The starting design was a 65-residue minibinder that laid two helices across a largely helical face of a hemerythrin family protein from Geobacter. All structures and all gains or losses in binding described here were computed, and none was checked by experiment.

Target sequence: MGTADSSASNSNKASQKFIVWQDSYSVGVPKLDGQHKKIIDLINEVYDYLQGRTGLLDLGRILDDLSTYTQNHFADEEQLLRLAKYPEYEEHKKHHDWMMQRTRSIRSEYREKREDLSWELMDFLKKWWLSHIQSNDARYVPYVK

Starting binder sequence: MSKKERRAIASAIYDIIVSIDKEITEVYKEYLKNGKSPKLRKTIKKLYKMQMEYFDLLDEVLKSQ

The two are predicted to dock like this:
């Protein structure tokens, strides 16, 4: 009987994943795919907080990590797109700049105003990142073998 | 304008941005499939310009708080 609780715990964790990686999200660049997966993991950690699975102290760390990792990911992706001479680079960067500002605002709102995180926020994070990966990023795939 | 109203306006603007982005992706697929047609390229650029105008509007709404 040693694994029943462990199995139930693992099942609860898996059944509560907010975003599950799908192969269709791949942009064909292992480094960028790995970074997209890490960002999805961080968003899932925010979701776990809303489910009562993490403490309040962990939320501050998770939002800081999300902000820092997003910034680093956008910088790496933008460098790749510049080197590939992607024709829509400037428009792609506009999406990144907007989201970076939004991510910093979310972190600030939590830390300074102690605003409650909401399901509206989680839906926004999921919508933005999945649309960005599946639409914006998909457009550059032919340019970045 | 209240904080709640500002958030609702920002959300509506972002939904428009996402809708335009989906259209760009569909036209971009046709553009690449049809020999990079100049007509389709012009449509893509028009859609990007429209989307950028909504990003600018969104930035103004978010900064006005």
């Amino acid at each position: 009987m040693g694994t029943a609780d462990s199995s139930a715990s693992n099942s609860n964790k898996a059944s509560q994943k907010f975003i599950v990686w799908q192969d269709s999200y791949s942009v064909g660049v292992p480094k960028l795919d790995g970074q997209h997966k890490k960002i999805i993991d961080l968003i899932n950690e925010v979701y776990d907080y809303l489910q009562g699975r993490t403490g309040l102290l962990d939320l501050g760390r998770i939002l800081d990590d999300l902000s820092t990792y997003t910034q680093n990911h956008f910088a790496d992706e933008e460098q790749l797109l510049r080197l590939a001479k992607y024709p829509e680079y400037e428009e792609h960067k506009k999406h990144h700049d907007w989201m970076m500002q939004r991510t910093r605002s979310i972190r600030s709102e939590y830390r300074e105003k102690r605003e409650d995180l909401s399901w509206e926020l989680m839906d926004f994070l999921k919508k933005w990142w999945l649309s960005h990966i599946q639409s914006n990023d998909a457009r550059y795939v032919p340019y970045v073998k | 304008m209240s904080k709640k109203e500002r958030r609702a306006i920002a959300s509506a603007i972002y939904d428009i941005i996402v809708s335009i982005d989906k259209e760009i992706t569909e036209v971009y697929k046709e553009y690449l499939k049809n020999g990079k047609s100049p007509k389709l390229r012009k449509t893509i650029k028009k859609l990007y310009k429209m989307q950028m105008e909504y990003f600018d509007l969104l930035d103004e709404v978010l900064k006005s708080q």

In what follows, residues numbered up to 65 belong to the binder and all higher numbers to the target. On the binder's first helix, Tyr14 rested against Trp98, Phe124 and Trp128, and Asp15 paired with Lys127. Asp21, Ile24, Thr25 and Tyr28 gathered around Arg139, while Lys3 and Arg7 reached Glu115. On the second helix, Arg41 and Tyr48 met the loop residue Glu88, Gln51 hydrogen-bonded to His95, and Phe55, Leu58 and Leu62 lay against Trp98. Each mutant was built from the best design so far, called the reference, and compared with it.

The I24H, F55W mutant was set against the starting design, and its predicted binding was far inferior. Ile24 had lain against Arg139, and Phe55 against Lys94, His95 and Trp98. No reliable pose emerged, so the new contacts were unknown. A polar ring at 24 or a larger ring at 55 may have fitted poorly.

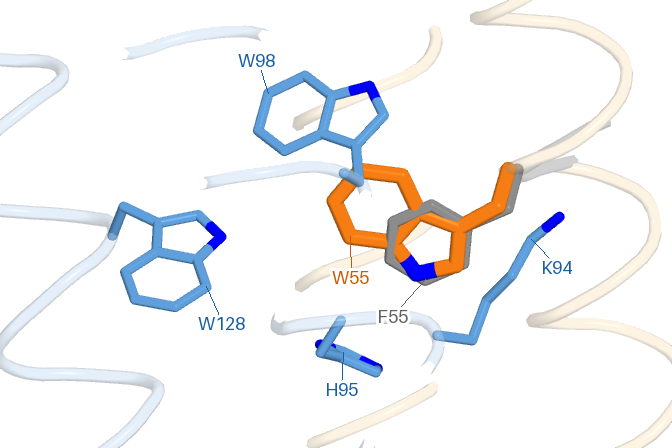
F55W laid onto the reference pose by Lys94, His95, Trp98 and Trp128, with the old side chain gray, the new one orange and target residues blue. In every panel, a dashed line is a polar contact in that particular model; the text goes by what most predictions agree on, which may be fewer bonds.

With D21F, R41N and L58R, the binder was expected to bind much worse. It could not be placed with confidence. The changes removed the salt bridges from Asp21 to Arg139 and from Arg41 to Glu88, and put a charge where Leu58 had covered Trp98. Any of these could have been costly.

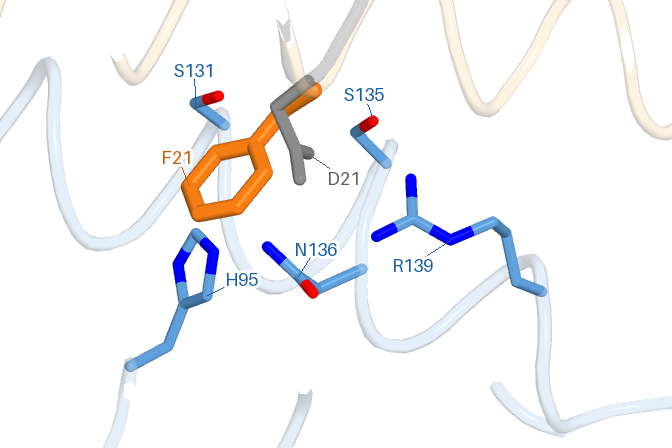
D21F laid onto the reference pose near Ser135, Asn136 and Arg139.

Carrying F55R, L58M and D59F, the binder was predicted to attach far less firmly. Arg55 still lay against His95 and Trp98 and bonded to Ser131. Phe59 reached Trp98, Arg102 and Phe124, where aspartate had made little contact, but Met58 left Trp98. The binder shifted, separating Tyr14 from Trp128 and Asp15 from Lys127, so the new packing apparently came at the first helix's expense.

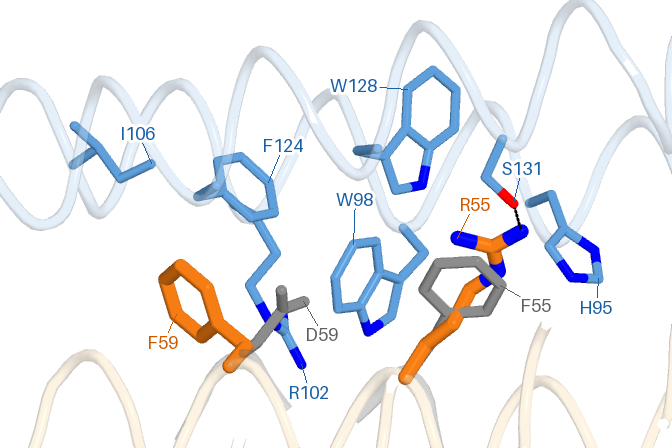
F55R and D59F near His95, Trp98, Arg102 and Phe124, with the old binder laid onto the new pose.

The R7K, D21R mutant fell far below the reference in computed binding. Lys7 lay against Glu120 instead of pairing with Glu115. Arg21 found hydrogen bonds to His95, Trp128 and Ser131, but gave up the aspartate's salt bridge to Arg139, and Tyr48 lost its bond to that arginine too. Reversing a charge beside Arg139 was a plausible cause.

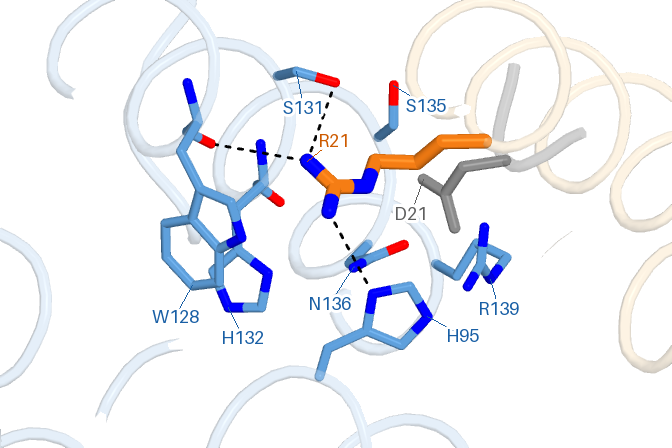
D21R among His95, Trp128, Ser131, Ser135 and Arg139.

When K3N, Y28E and Y48M were made, the binder was predicted to bind worse. Asn3 lost the link to Glu115. Glu28 formed a salt bridge with Arg139 but lacked the tyrosine's contacts with Glu88 and Tyr143, and Met48 touched only Glu88. The added charge pair seemed a poor exchange for rings that could both pack and hydrogen-bond.

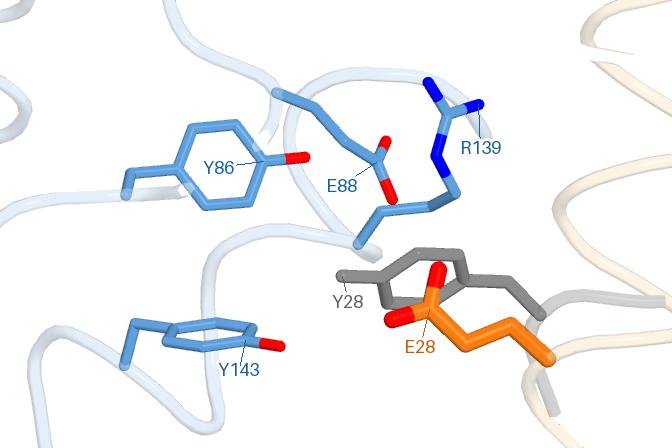
Y28E beside Tyr86, Glu88, Arg139 and Tyr143.

Carrying R7K and Q51E, the binder was expected to attach more firmly, and this mutant became the reference. Lys7 lost the Glu115 salt bridge and only grazed Glu120, while Glu51 kept the hydrogen bond to His95. A carboxylate may be a better partner than an amide for that histidine, especially if it is protonated, although the contacts alone did not explain the gain. The result also made D21R the likelier cause of the earlier loss with R7K.

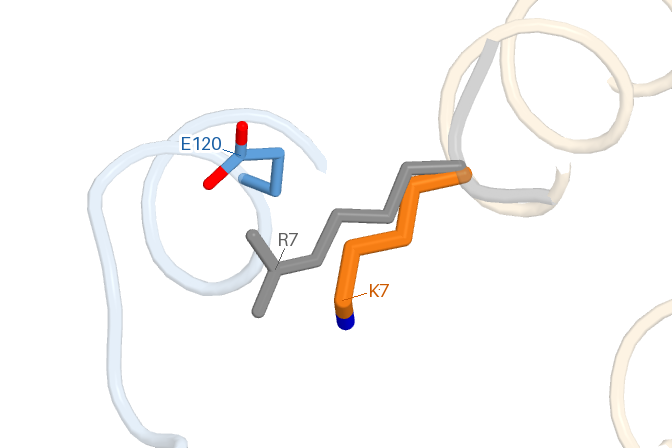
R7K near Glu120, with the old binder laid onto the new pose.

Set against this reference, the K7Q, R41Y mutant showed superior predicted binding, and both changes were kept. Gln7, like the lysine, scarcely reached Glu120. Tyr41 replaced a salt bridge to Glu88 with a hydrogen bond and packing, and Tyr48 moved its hydrogen bond from Arg139 to Glu88. The two tyrosines may have held this loop residue more snugly than a flexible arginine could.

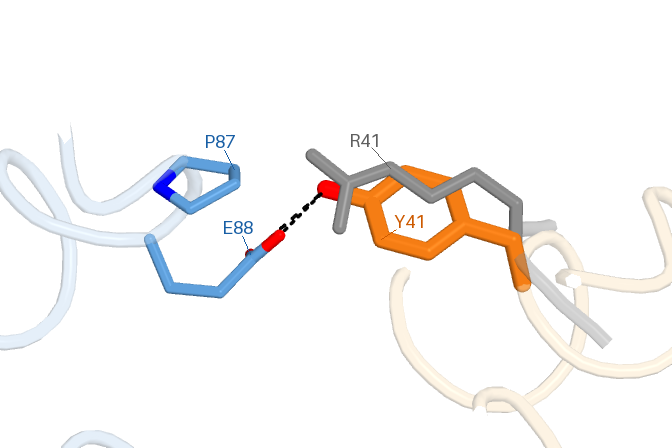
R41Y beside Pro87 and Glu88.

With Y48R and L58A, the binder was modelled as binding much worse. Arg48 stayed against Glu88 and Glu91, yet formed no salt bridge and lost the tyrosine's hydrogen bond. Tyr41 no longer packed against Glu88, and Ala58 fell short of Trp98. Both ends of the second helix's contact surface thus appeared to loosen.

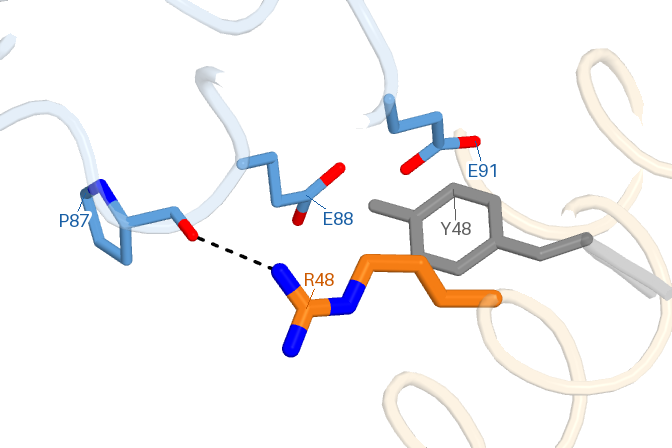
Y48R near Pro87, Glu88 and Glu91.

Carrying Q7R and E51Q, which restored two starting residues, the binder was predicted to attach far less firmly. Arg7 gained a salt bridge to Glu120 and Gln51 still bonded to His95, although Tyr48 lost its bond to Glu88. These contacts hardly accounted for so large a drop. It was consistent with a preference for glutamate at 51, but the two reversions were not separated.

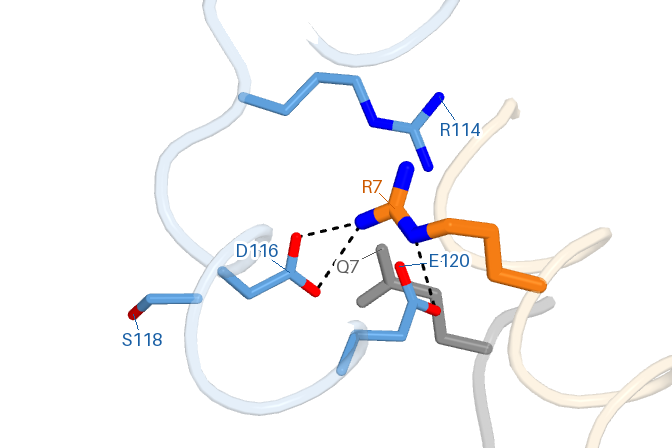
Q7R near Arg114, Asp116, Ser118 and Glu120.

The D15E, L62Q mutant was compared with the reference, and its computed binding was far inferior. Glu15 kept the charge of aspartate but not its salt bridge to Lys127. Gln62 only brushed Trp98, whereas the leucine in the reference had lain against Arg102, and the pose shifted. Side-chain length may have mattered at 15, and nonpolar character at 62.

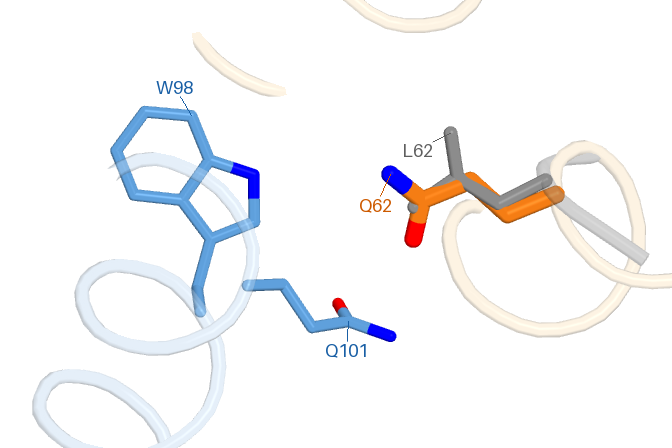
L62Q near Trp98 and Gln101, with the old binder laid onto the new pose.

Once T25M and Y48D were made, the binder was expected to bind much worse. Met25 packed against Ser135 and Arg139 but could not reproduce the threonine's hydrogen bonds. Asp48 paired with Arg139 while bringing a negative charge close to Glu88. The binder shifted and Asp21 lost its bonds to Asn136 and Arg139, suggesting that this polar network depended on a precise fit.

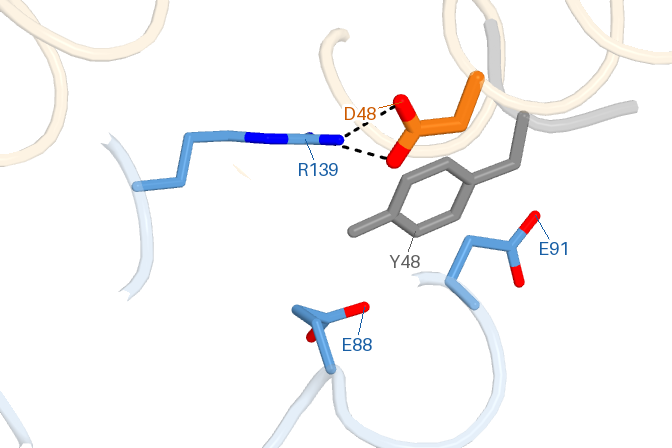
Y48D among Glu88, Glu91 and Arg139.

Carrying L32I and Y41K, the binder attached less firmly in the prediction. Ile32 lost the leucine's light touch on Pro142 and Tyr143. Lys41, despite its complementary charge, did not take over the tyrosine's hold on Glu88. The pose moved, and Tyr14 and Asp15 left Lys127. The ring at 41 may therefore have helped to position the whole binder.

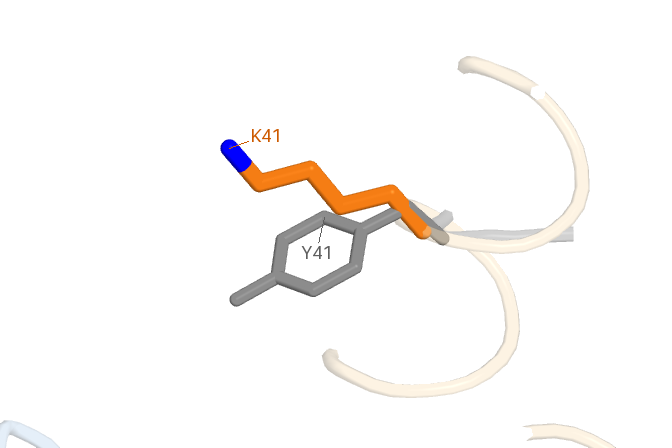
Y41K, with the old binder laid onto the new pose and no target residue near enough to be drawn.

Against the reference, the Y14R, I24M, M52H mutant had far inferior predicted binding. Tyr14 had packed against Lys127 and Trp128, Ile24 against Arg139, and Met52 against Lys94. No dependable pose was obtained for their replacements. An arginine beside Lys127 could have been repelled, but the cause remained open.

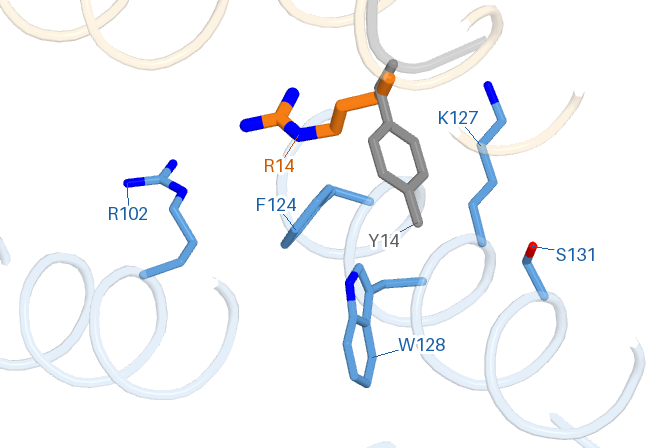
Y14R laid onto the reference pose near Arg102, Phe124, Lys127 and Trp128.

With K3E, Y28K and E51Q, the binder was predicted to bind worse. It adopted a different pose, in which the formerly unengaged position 3 paired with Arg139 close to Glu88. Lys28 lay near the like-charged Arg102, and Gln51 met Phe124 instead of His95. Losing the ring at 28 and rearranging the charges may together have dislodged the original arrangement.

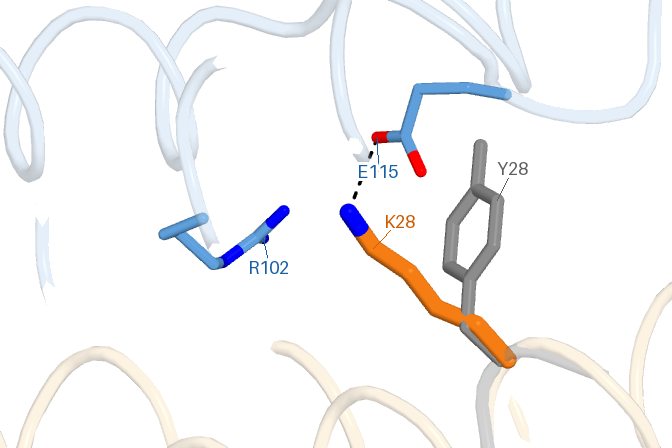
Y28K near Arg102 and Glu115, with the old binder laid onto the new pose.

Carrying Y14F, V18L and K29R, the binder was computed to attach more firmly, and it became the new reference. Phe14 kept Lys127 and Trp128 and added Phe124, while Leu18 packed against Lys127 where valine had touched Ser131. Arg29, like the lysine before it, made no lasting contact. Better nonpolar cover of the aromatic patch and the stem of Lys127 was a likely explanation, though no single change could be credited.

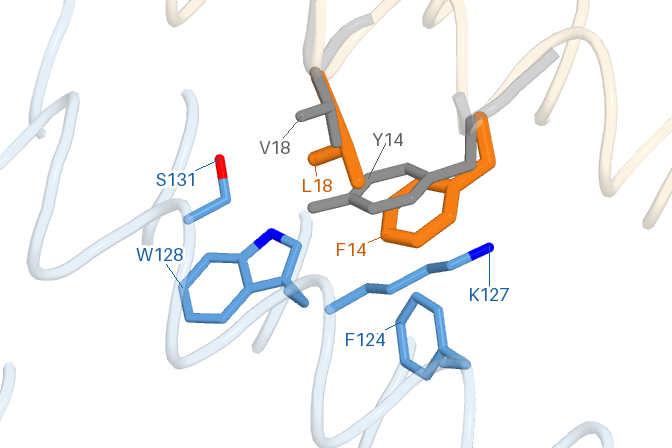
Y14F and V18L beside Phe124, Lys127, Trp128 and Ser131.

The Y28N, F55Q mutant was set against that reference and found far inferior in predicted binding. Asn28 retained Arg139 but lost Glu88 and Tyr143, and Gln55 retained Trp98 but lost His95. Tyr41 also came away from Glu88. The amides were probably unable to span the neighbouring target residues as the rings had.

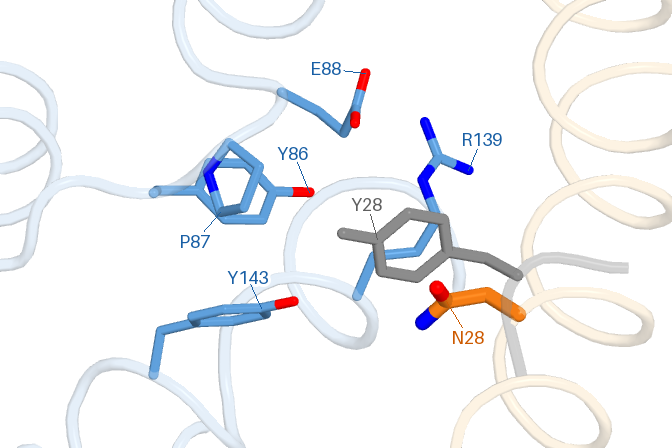
Y28N near Tyr86, Pro87, Glu88, Arg139 and Tyr143.

When I24W and E51K were made, the binder was expected to bind much worse, and its placement was too uncertain to reveal contacts. Tryptophan may have crowded the space beside Arg139 that isoleucine had filled, while lysine reversed the charge facing His95.

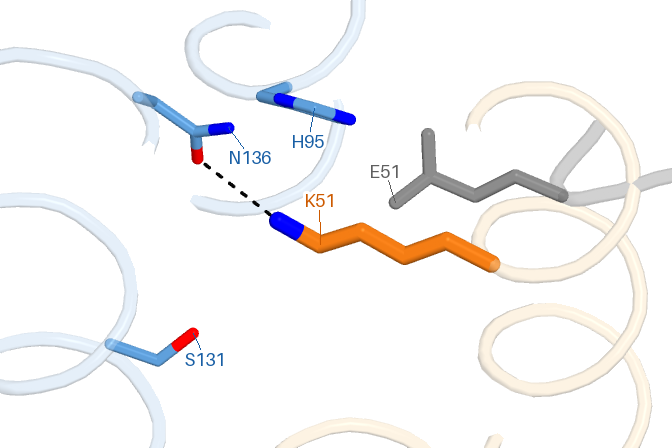
E51K laid onto the reference pose near His95, Ser131 and Asn136.

The best design overall was therefore the Y14F, V18L, K29R mutant, which also differed from the start by R7Q, R41Y and Q51E. Its interface was modelled with confidence, and its predicted binding was far better than that of the starting design.

Final binder sequence: MSKKERQAIASAIFDIILSIDKEITEVYREYLKNGKSPKLYKTIKKLYKMEMEYFDLLDEVLKSQ

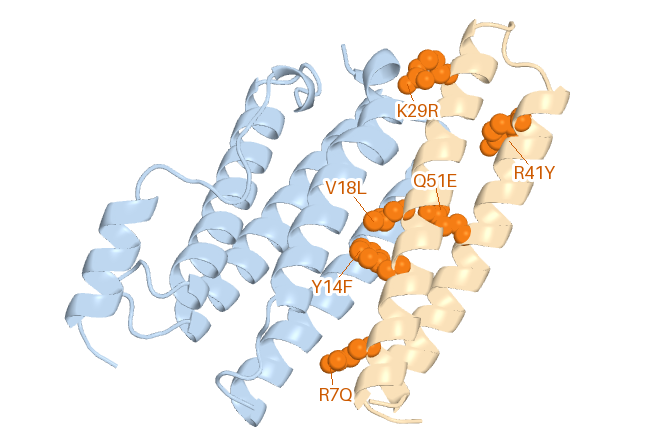
The final complex, with the target pale blue, the binder pale orange and the side chains that differ from the start as orange spheres.

Because changes were always made in groups, the preference at any one position remained an inference. The predictions favored nonpolar side chains over the target's aromatic patch: Phe14 and Leu18 at Phe124, Lys127 and Trp128, Phe55 and Leu58 on Trp98, and Leu62 against nearby Arg102. Around Arg139 they favored compact residues, with Asp21 and Thr25 supplying hydrogen bonds and Ile24 packing. Tyrosines at 28, 41 and 48 suited the region of Glu88 and Tyr143, where a ring and a hydroxyl could both be used. Aspartate at 15 suited Lys127 and glutamate at 51 suited His95, whereas position 7 needed no salt bridge. The predictions argued against bulky replacements at 21 and 24, a positive charge at 21 or 51, and departures from phenylalanine at 55. They also argued against trading an interface ring for a charged side chain, even one that gained a salt bridge.